# A nanobody against a STAS/SEC14 domain protein

The nanobody covered a surface of β-strands, with neighbouring helices and loops, on a STAS/SEC14 domain-containing protein from Paracoccaceae. Hydrophobic side chains shared this surface with polar and charged ones. All structures and binding outcomes here were predicted by computation, and none came from an assay.

Target sequence: MPASFTILPERGLVYVHYSGFVTIGDTRDAIADYLRHPASRPGQMQLVDLSDVTGFEDDIVELIKLQAGKADLFRPADGIQTLLVYYAPHDEGFAMAKLILRSWQGVTSVMATIQRHEAEALDILGQPERRMHDLLSAAG

Starting nanobody: EVQLVESGGGLVQPGRSLTLSCAASGFTVDDALSGWYRQAPGKQRELVAAINGGGTRYADSVKGRFTISRDNAKNSIYLQMNSLRPEDTALYYCAAWDNPDVGAYWGQGTQVTVSS

Folding the sequences together gives this model.
Amino acid sequence: MPASFTILPERGLVYVHYSGFVTIGDTRDAIADYLRHPASRPGQMQLVDLSDVTGFEDDIVELIKLQAGKADLFRPADGIQTLLVYYAPHDEGFAMAKLILRSWQGVTSVMATIQRHEAEALDILGQPERRMHDLLSAAG
Amino acid sequence: EVQLVESGGGLVQPGRSLTLSCAASGFTVDDALSGWYRQAPGKQRELVAAINGGGTRYADSVKGRFTISRDNAKNSIYLQMNSLRPEDTALYYCAAWDNPDVGAYWGQGTQVTVSS
């Protein structure tokens, strides 16, 4: 799957993994699956792992539409923003992350940042692990 | 050179208030994502509050009691802590993220101790 997720409810966190060539359709499908998942909750932080991305559909207009719809669905009732951290250590994932951040401009329900370093991405999310492998192993 | 310097910590009784300050230099807090974290002895560091140009986010354990704010003229971030409890005892850190190639900047921390 080019896009998949693991919900860590006790941490209030969703781990999202993209791999290979990622399309807008892949992202849309993953969001739909997440919204149907019984453990999904508004305001869950997201760690978006782009380290295995090799290419992506560069369509800012479609991505803006997607993010606008996503923002309405994820909006916490108290107006508090959802924290999204995009882990992008390599150039293709970083380019994808930059496009994604552009698509969030003007959306006030989301706080988003890009990090090139694994431990820093986890630090921002307040997680004690220094490796995502350890994060996922401890939860699972 | 970026520096974040926290101040305002101390020893207070339960139910009292404190204001923490984080003064930034070499970095403009403007619209940048910034936040407060805390670490109690023997515990994991946790996010307390975050702020950017668009809004704020709080840990569930502090909602309604803590308020993060920003003063661009003083290049500073604040954490107003009301109704303090013993479990709020921790070393409080300020952090900022403005350049994804550099990573996060962290302060050295200011101690808050809540006890009778």

Residues were numbered sequentially along each chain, without an antibody numbering scheme. Each trial was made from, and compared with, the best design so far, called the template.

## CDR3 and CDR2 around the target's strands

Trial 1 made the replacement P100V in CDR3, and predicted binding was about the same. Pro100 had rested against target Phe94 and Ile114, whereas valine found no lasting partner. Binder Asp101 lost its salt bridge to target Arg116, which met binder Val102 instead. The starting design remained the template.

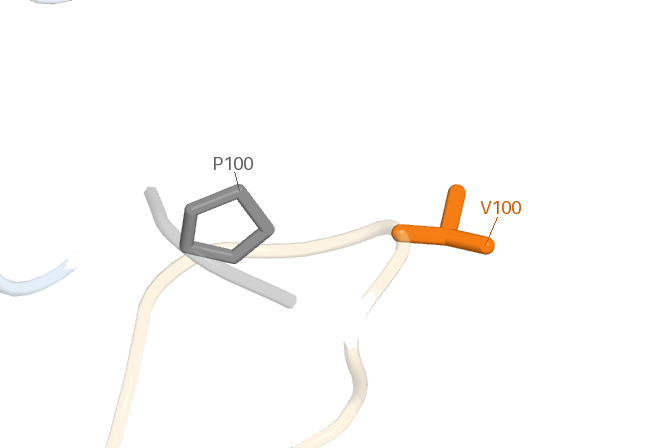
P100V, with the old binder laid onto the new pose, the old side chain gray and the new one orange; target residues, blue in close-ups, were too distant to draw. The close-ups each come from a single predicted structure, whose polar contacts are dashed; the text goes by what most predictions agree on, which may be fewer bonds.

Trial 2 combined G55R in CDR2 with P100A and was computed to be unfavorable. The Gly55 backbone had hydrogen-bonded to target Gln81. The variant could not be placed reliably on the target, so no new contacts explained the loss, and neither replacement could be singled out.

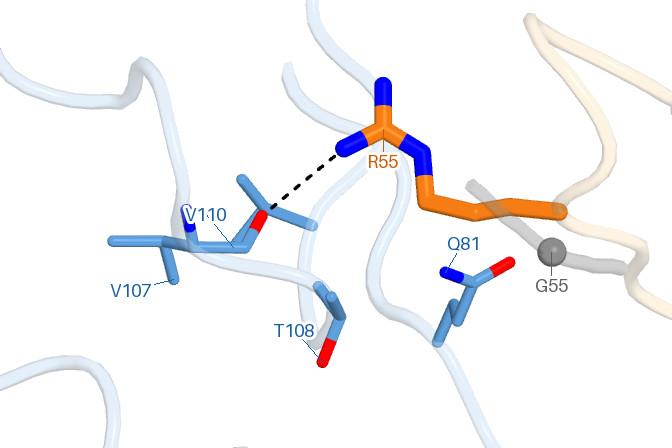
G55R with target Gln81, Val107, Thr108 and Val110.

In trial 3, A50W in CDR2 and P100Y left expected affinity essentially unchanged. Ala50 had touched target Met111; in a shifted pose, the much larger tryptophan reached target Met45 and Leu83, while Tyr100 lay against target Gln105. Binder Asn52 gained a hydrogen bond to target Gln81 as binder Thr56 lost one, and the salt bridge from binder Lys63 to target Asp78 disappeared. Gains and losses may have cancelled.

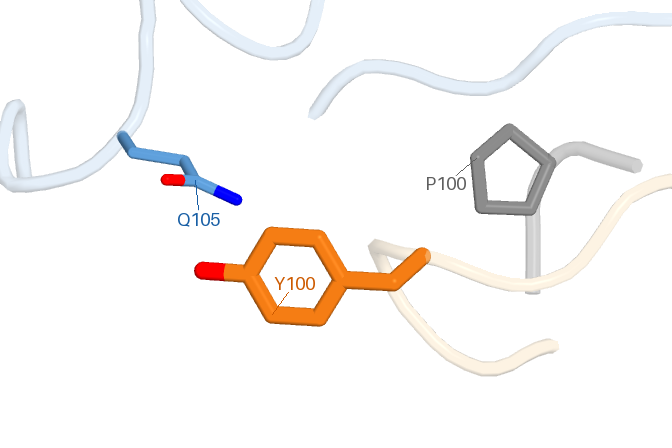
P100Y with target Gln105, the old binder laid onto the new pose.

Trial 4 paired A50W with its neighbour I51Y, and predicted binding was weaker. Ile51 had only grazed target Met111, and the variant had no dependable pose. Since A50W had been tolerated in trial 3, the cause may have been Tyr51 or the combination of two adjacent bulky rings.

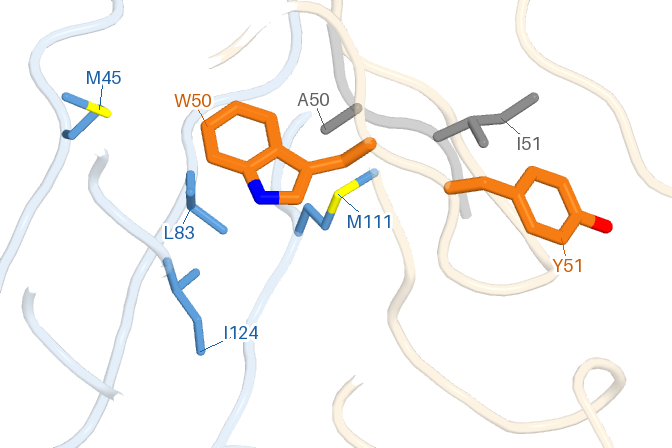
A50W and I51Y with target Met45, Leu83, Met111 and Ile124.

P100F, in trial 5, was computed to be neutral. Despite its size, phenylalanine only brushed target Phe94 and Lys98, giving up proline's closer fit against target Phe94 and Ile114. Binder Asn99 gained packing and a hydrogen bond with target Thr113, which perhaps compensated.

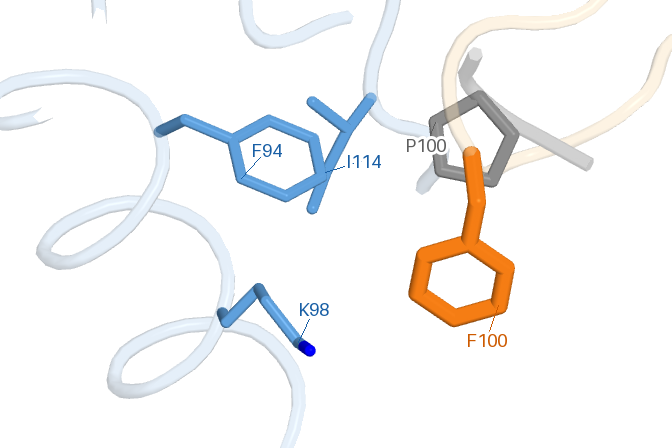
P100F with target Phe94, Lys98 and Ile114.

## The loops near target Gln81 and Met111

Trial 6 introduced N52V in CDR2, with little effect on predicted binding. Asn52 had lain against target Met111. Valine could plausibly suit that nonpolar neighbour, but the pose was too uncertain to show whether it did.

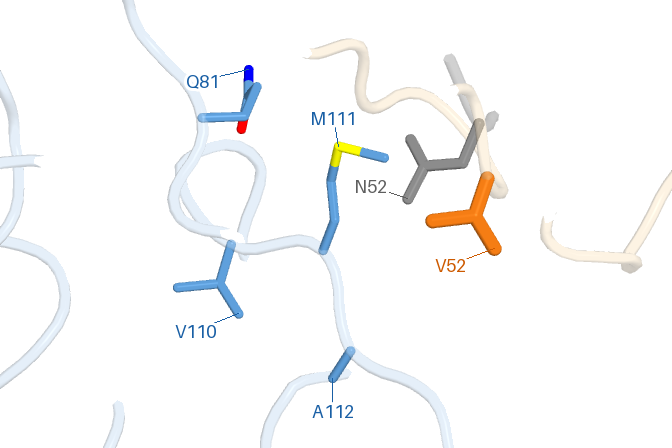
N52V with target Gln81, Val110, Met111 and Ala112.

The CDR2 replacement T56V, in trial 7, was expected neither to enhance nor to reduce affinity. Threonine and valine both hydrogen-bonded to target Gln81 through the backbone, so the hydroxyl appeared dispensable in this template.

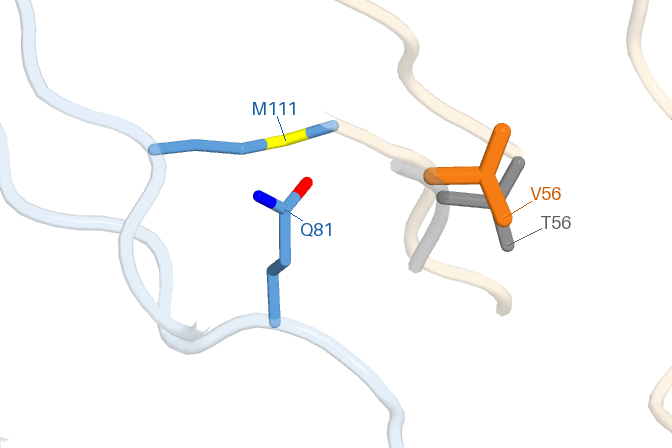
T56V with target Gln81 and Met111.

Trial 8 tested T56Q, and predicted binding again held level. The longer polar side chain left the same backbone bond to target Gln81 intact, as might be expected of a contact made by the main chain.

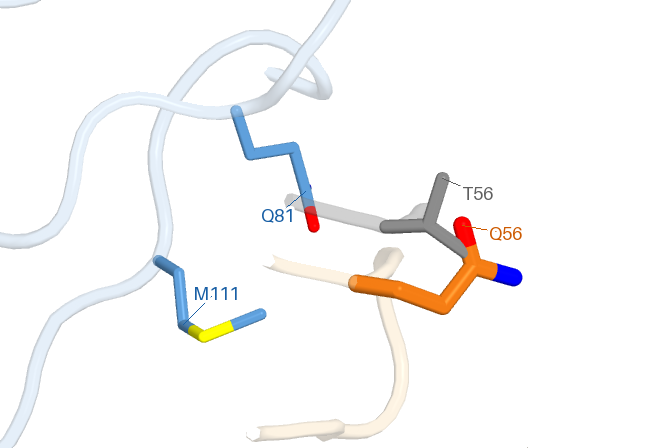
T56Q with target Gln81 and Met111.

Trial 9 brought together L33W in CDR1 and D101Y in CDR3, a pair computed to be neutral. Leu33 had contacted target Met111 and Thr113; after a shift in pose, tryptophan met target Leu83 and Met111. Tyr101 exchanged the salt bridge with target Arg116 for packing against target Lys98, Leu101 and Ile114. Binder Thr56 and Arg57 lost their hydrogen bonds to target Gln81, although binder Asn52 gained one. The new packing seemed only to offset the lost polar contacts, and the starting design was still the template.

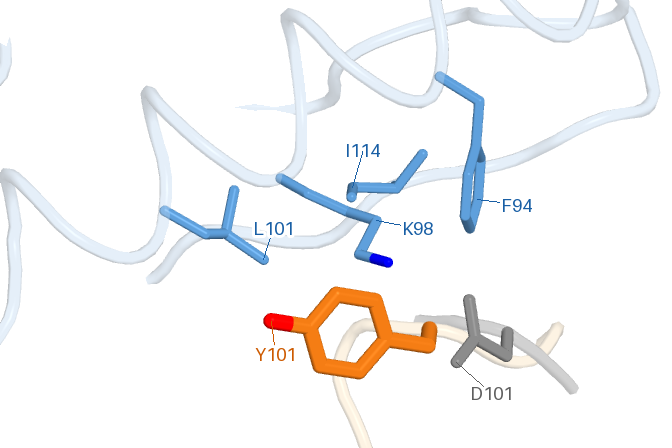
D101Y with target Phe94, Lys98, Leu101 and Ile114, the old binder laid onto the new pose.

## The Glu120 helix and the Met45–Leu83 patch of the target

Trial 10 combined Y58H in CDR2 with A104S in CDR3, and predicted binding was stronger. Tyrosine and histidine alike only skimmed target Ile80. Ser104 kept alanine's backbone hydrogen bond to target Glu120 and added one from its side chain. A hydroxyl suits a carboxylate, making this a plausible source of the gain, though the replacements were not tested apart. Both entered the template.

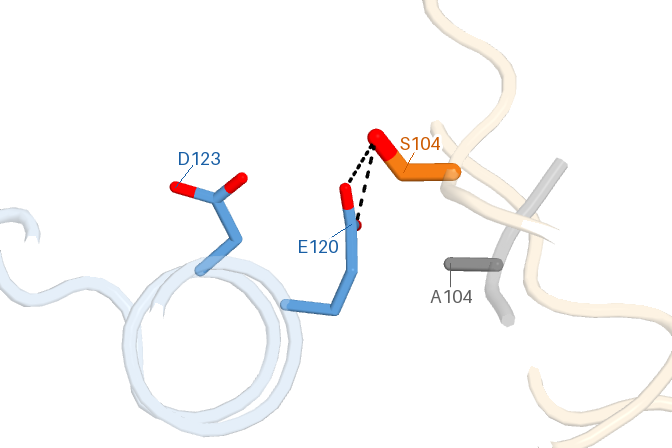
A104S with target Glu120 and Asp123.

In trial 11, the CDR2 replacement R57Y was expected to enhance affinity greatly. In the template, Arg57 had hydrogen-bonded to the backbones of target Gly43 and Gln81 and leaned on target Leu83. Tyrosine gave up those bonds and settled against target Met45 and Leu83, a hydrophobic patch that probably suited an aromatic ring better than a charged group. Nearby, binder Ala50 gained packing on target Met111, while binder Asn52 and Thr56 gained hydrogen bonds to the target's Ala112 backbone and Gln81, respectively. Tyr57 was carried forward.

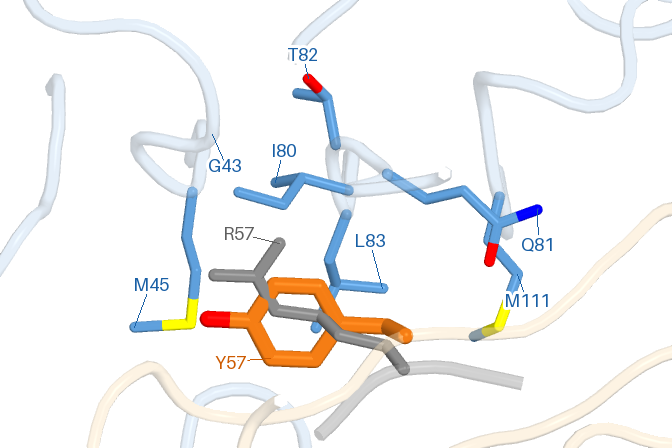
R57Y with target residues including Gly43, Met45, Gln81 and Leu83.

Trial 12 made two CDR3 replacements, N99T and S104Y, and predicted binding was far weaker. Asn99 had scarcely reached target Gln115, whereas Ser104 had held target Glu120 through both backbone and hydroxyl. No trustworthy pose emerged. Tyrosine may have been too large to reproduce serine's bonding, but a contribution from Thr99 could not be excluded.

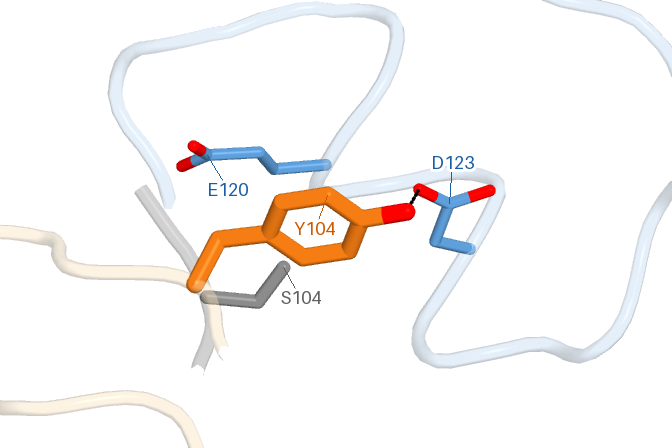
S104Y with target Glu120 and Asp123.

## Loop positions facing target Gln115 and Thr108

V102G in CDR3, tested in trial 13, was computed to be favorable. Valine had made only glancing contact with target Gln115, and glycine stayed marginal beside target Gln115, His117 and Glu120. The added contacts lay elsewhere: binder Tyr37 met target Gly126, the binder's His58 backbone bonded to target Gln81, and binder Lys63 bonded to the backbone of target Gly79. Glycine's flexibility may have let the nanobody seat better, though local contacts did not explain the gain. The variant became the template.

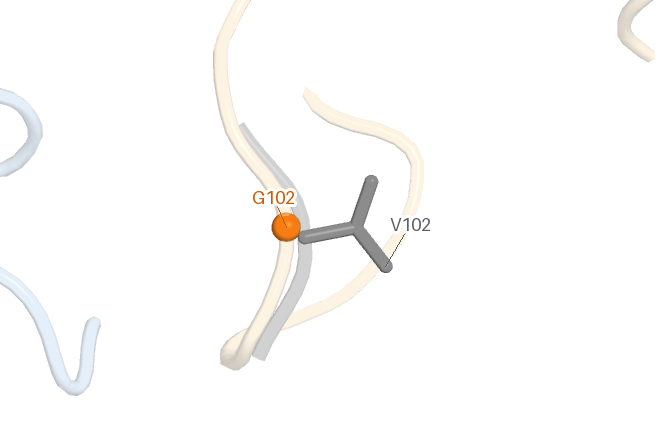
V102G, with no target residue near enough to draw.

Trial 14 joined G55A in CDR2 with N99S in CDR3 and gave stronger predicted binding. Gly55 had hardly touched target Met111, while alanine packed against both target Thr108 and Met111. Position 99 made a backbone hydrogen bond to target Gln115 before and after. The added methyl offered the more visible explanation, but its effect was not isolated. Both replacements were kept.

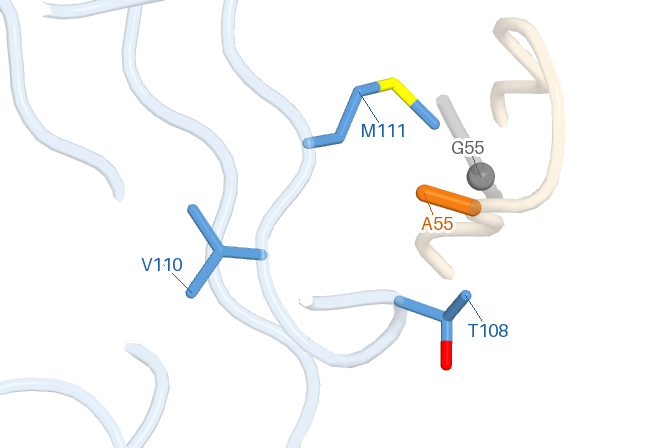
G55A with target Thr108, Val110 and Met111.

In trial 15, A55S made no appreciable difference to expected affinity. Serine stayed against target Met111 and traded the packing on target Thr108 for hydrogen bonds to the backbones of target Thr108 and Val110. Those bonds may only have repaid the cost of taking a hydroxyl out of water. The template retained Ala55.

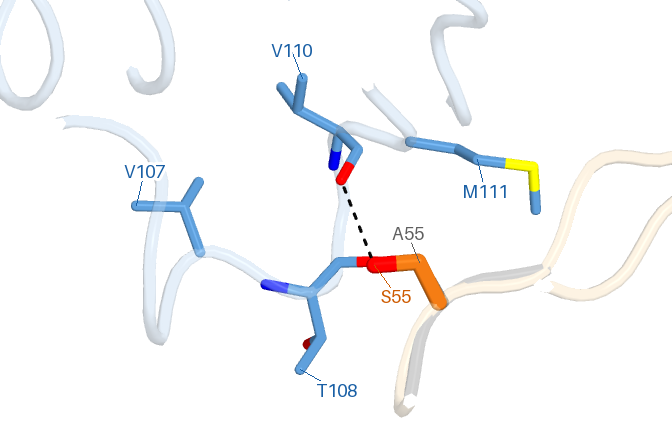
A55S with target Val107, Thr108, Val110 and Met111.

## CDR3 against the target's acidic helix

Trial 16 placed W97D in CDR3 and was computed to be strongly unfavorable. Trp97 had hydrogen-bonded to target Glu120 and spread across target Glu120, Asp123 and Ile124. The variant's position on the target was unresolved. Aspartate probably removed a broad packing surface while bringing negative charge toward two acidic residues.

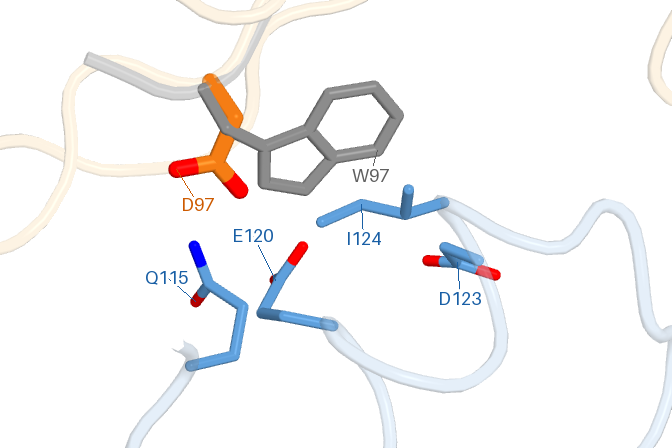
W97D with target Gln115, Glu120, Asp123 and Ile124, the variant laid onto the earlier design's pose.

Trial 17 combined T56K in CDR2 with S104R in CDR3 and was expected to reduce affinity. Lys56 kept the backbone bond to target Gln81 but lost threonine's side-chain bond. Arg104 replaced serine's hydrogen bonds with salt bridges to target Glu120 and Asp123, yet also approached the positive charge of target Arg130. Binder Asp101 lost its backbone bond to target His117. Repulsion and lost hydrogen bonds may have outweighed the salt bridges, though neither replacement was tested alone. The template was unchanged.

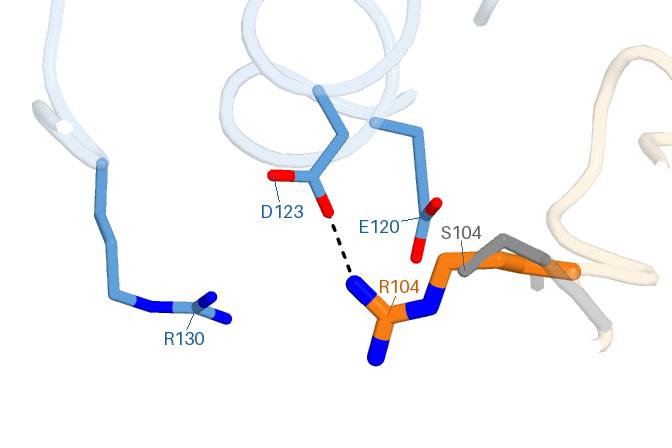
S104R with target Glu120, Asp123 and Arg130.

## The whole interface

The best design was the template established in trial 14, carrying G55A, R57Y, Y58H, N99S, V102G and A104S. Its predicted binding was far stronger than that of the start, and its interface was modelled with confidence.

Final nanobody: EVQLVESGGGLVQPGRSLTLSCAASGFTVDDALSGWYRQAPGKQRELVAAINGGATYHADSVKGRFTISRDNAKNSIYLQMNSLRPEDTALYYCAAWDSPDGGSYWGQGTQVTVSS

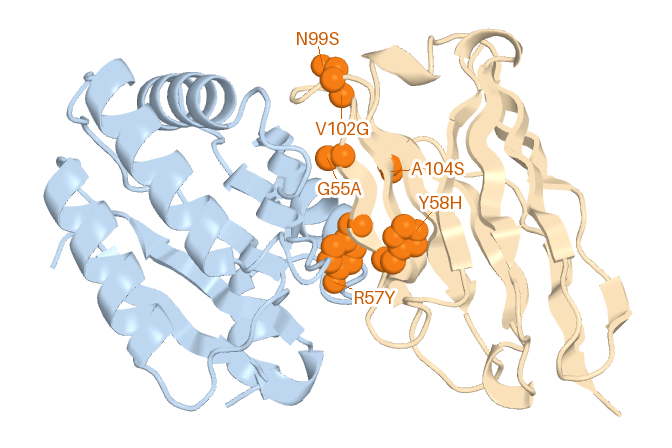
The final complex, with the target pale blue, the binder pale orange and the side chains that differ from the start as orange spheres.

The predictions favored aromatic side chains at two binder positions: Tyr57 on target Met45 and Leu83, and Trp97 along the helix bearing target Glu120, Asp123 and Ile124. Each was supported by a single replacement with a large effect. They also favored small residues at binder positions 55, 102 and 104: alanine or serine beside target Met111, glycine within CDR3, and serine bonding to target Glu120. The gains at 55 and 104 came from paired replacements and were less certainly assigned.

Around these, binder Leu33, Ala50 and Asn52 covered target Met111, the polar binder residues Thr56 and His58 bonded to target Gln81, and binder Asp101 paired with target Arg116. Framework residues Tyr37, Arg45 and Trp106 engaged target Asp123 or Ile124 but were never varied. Binder position 100 accepted several side chains without benefit.

The predictions argued against aspartate at binder position 97 and, on evidence from pairs alone, against bulky residues at 51, 55 and 104. They favored preserving close packing and hydrogen bonds over adding size or charge, even where a new charge formed salt bridges.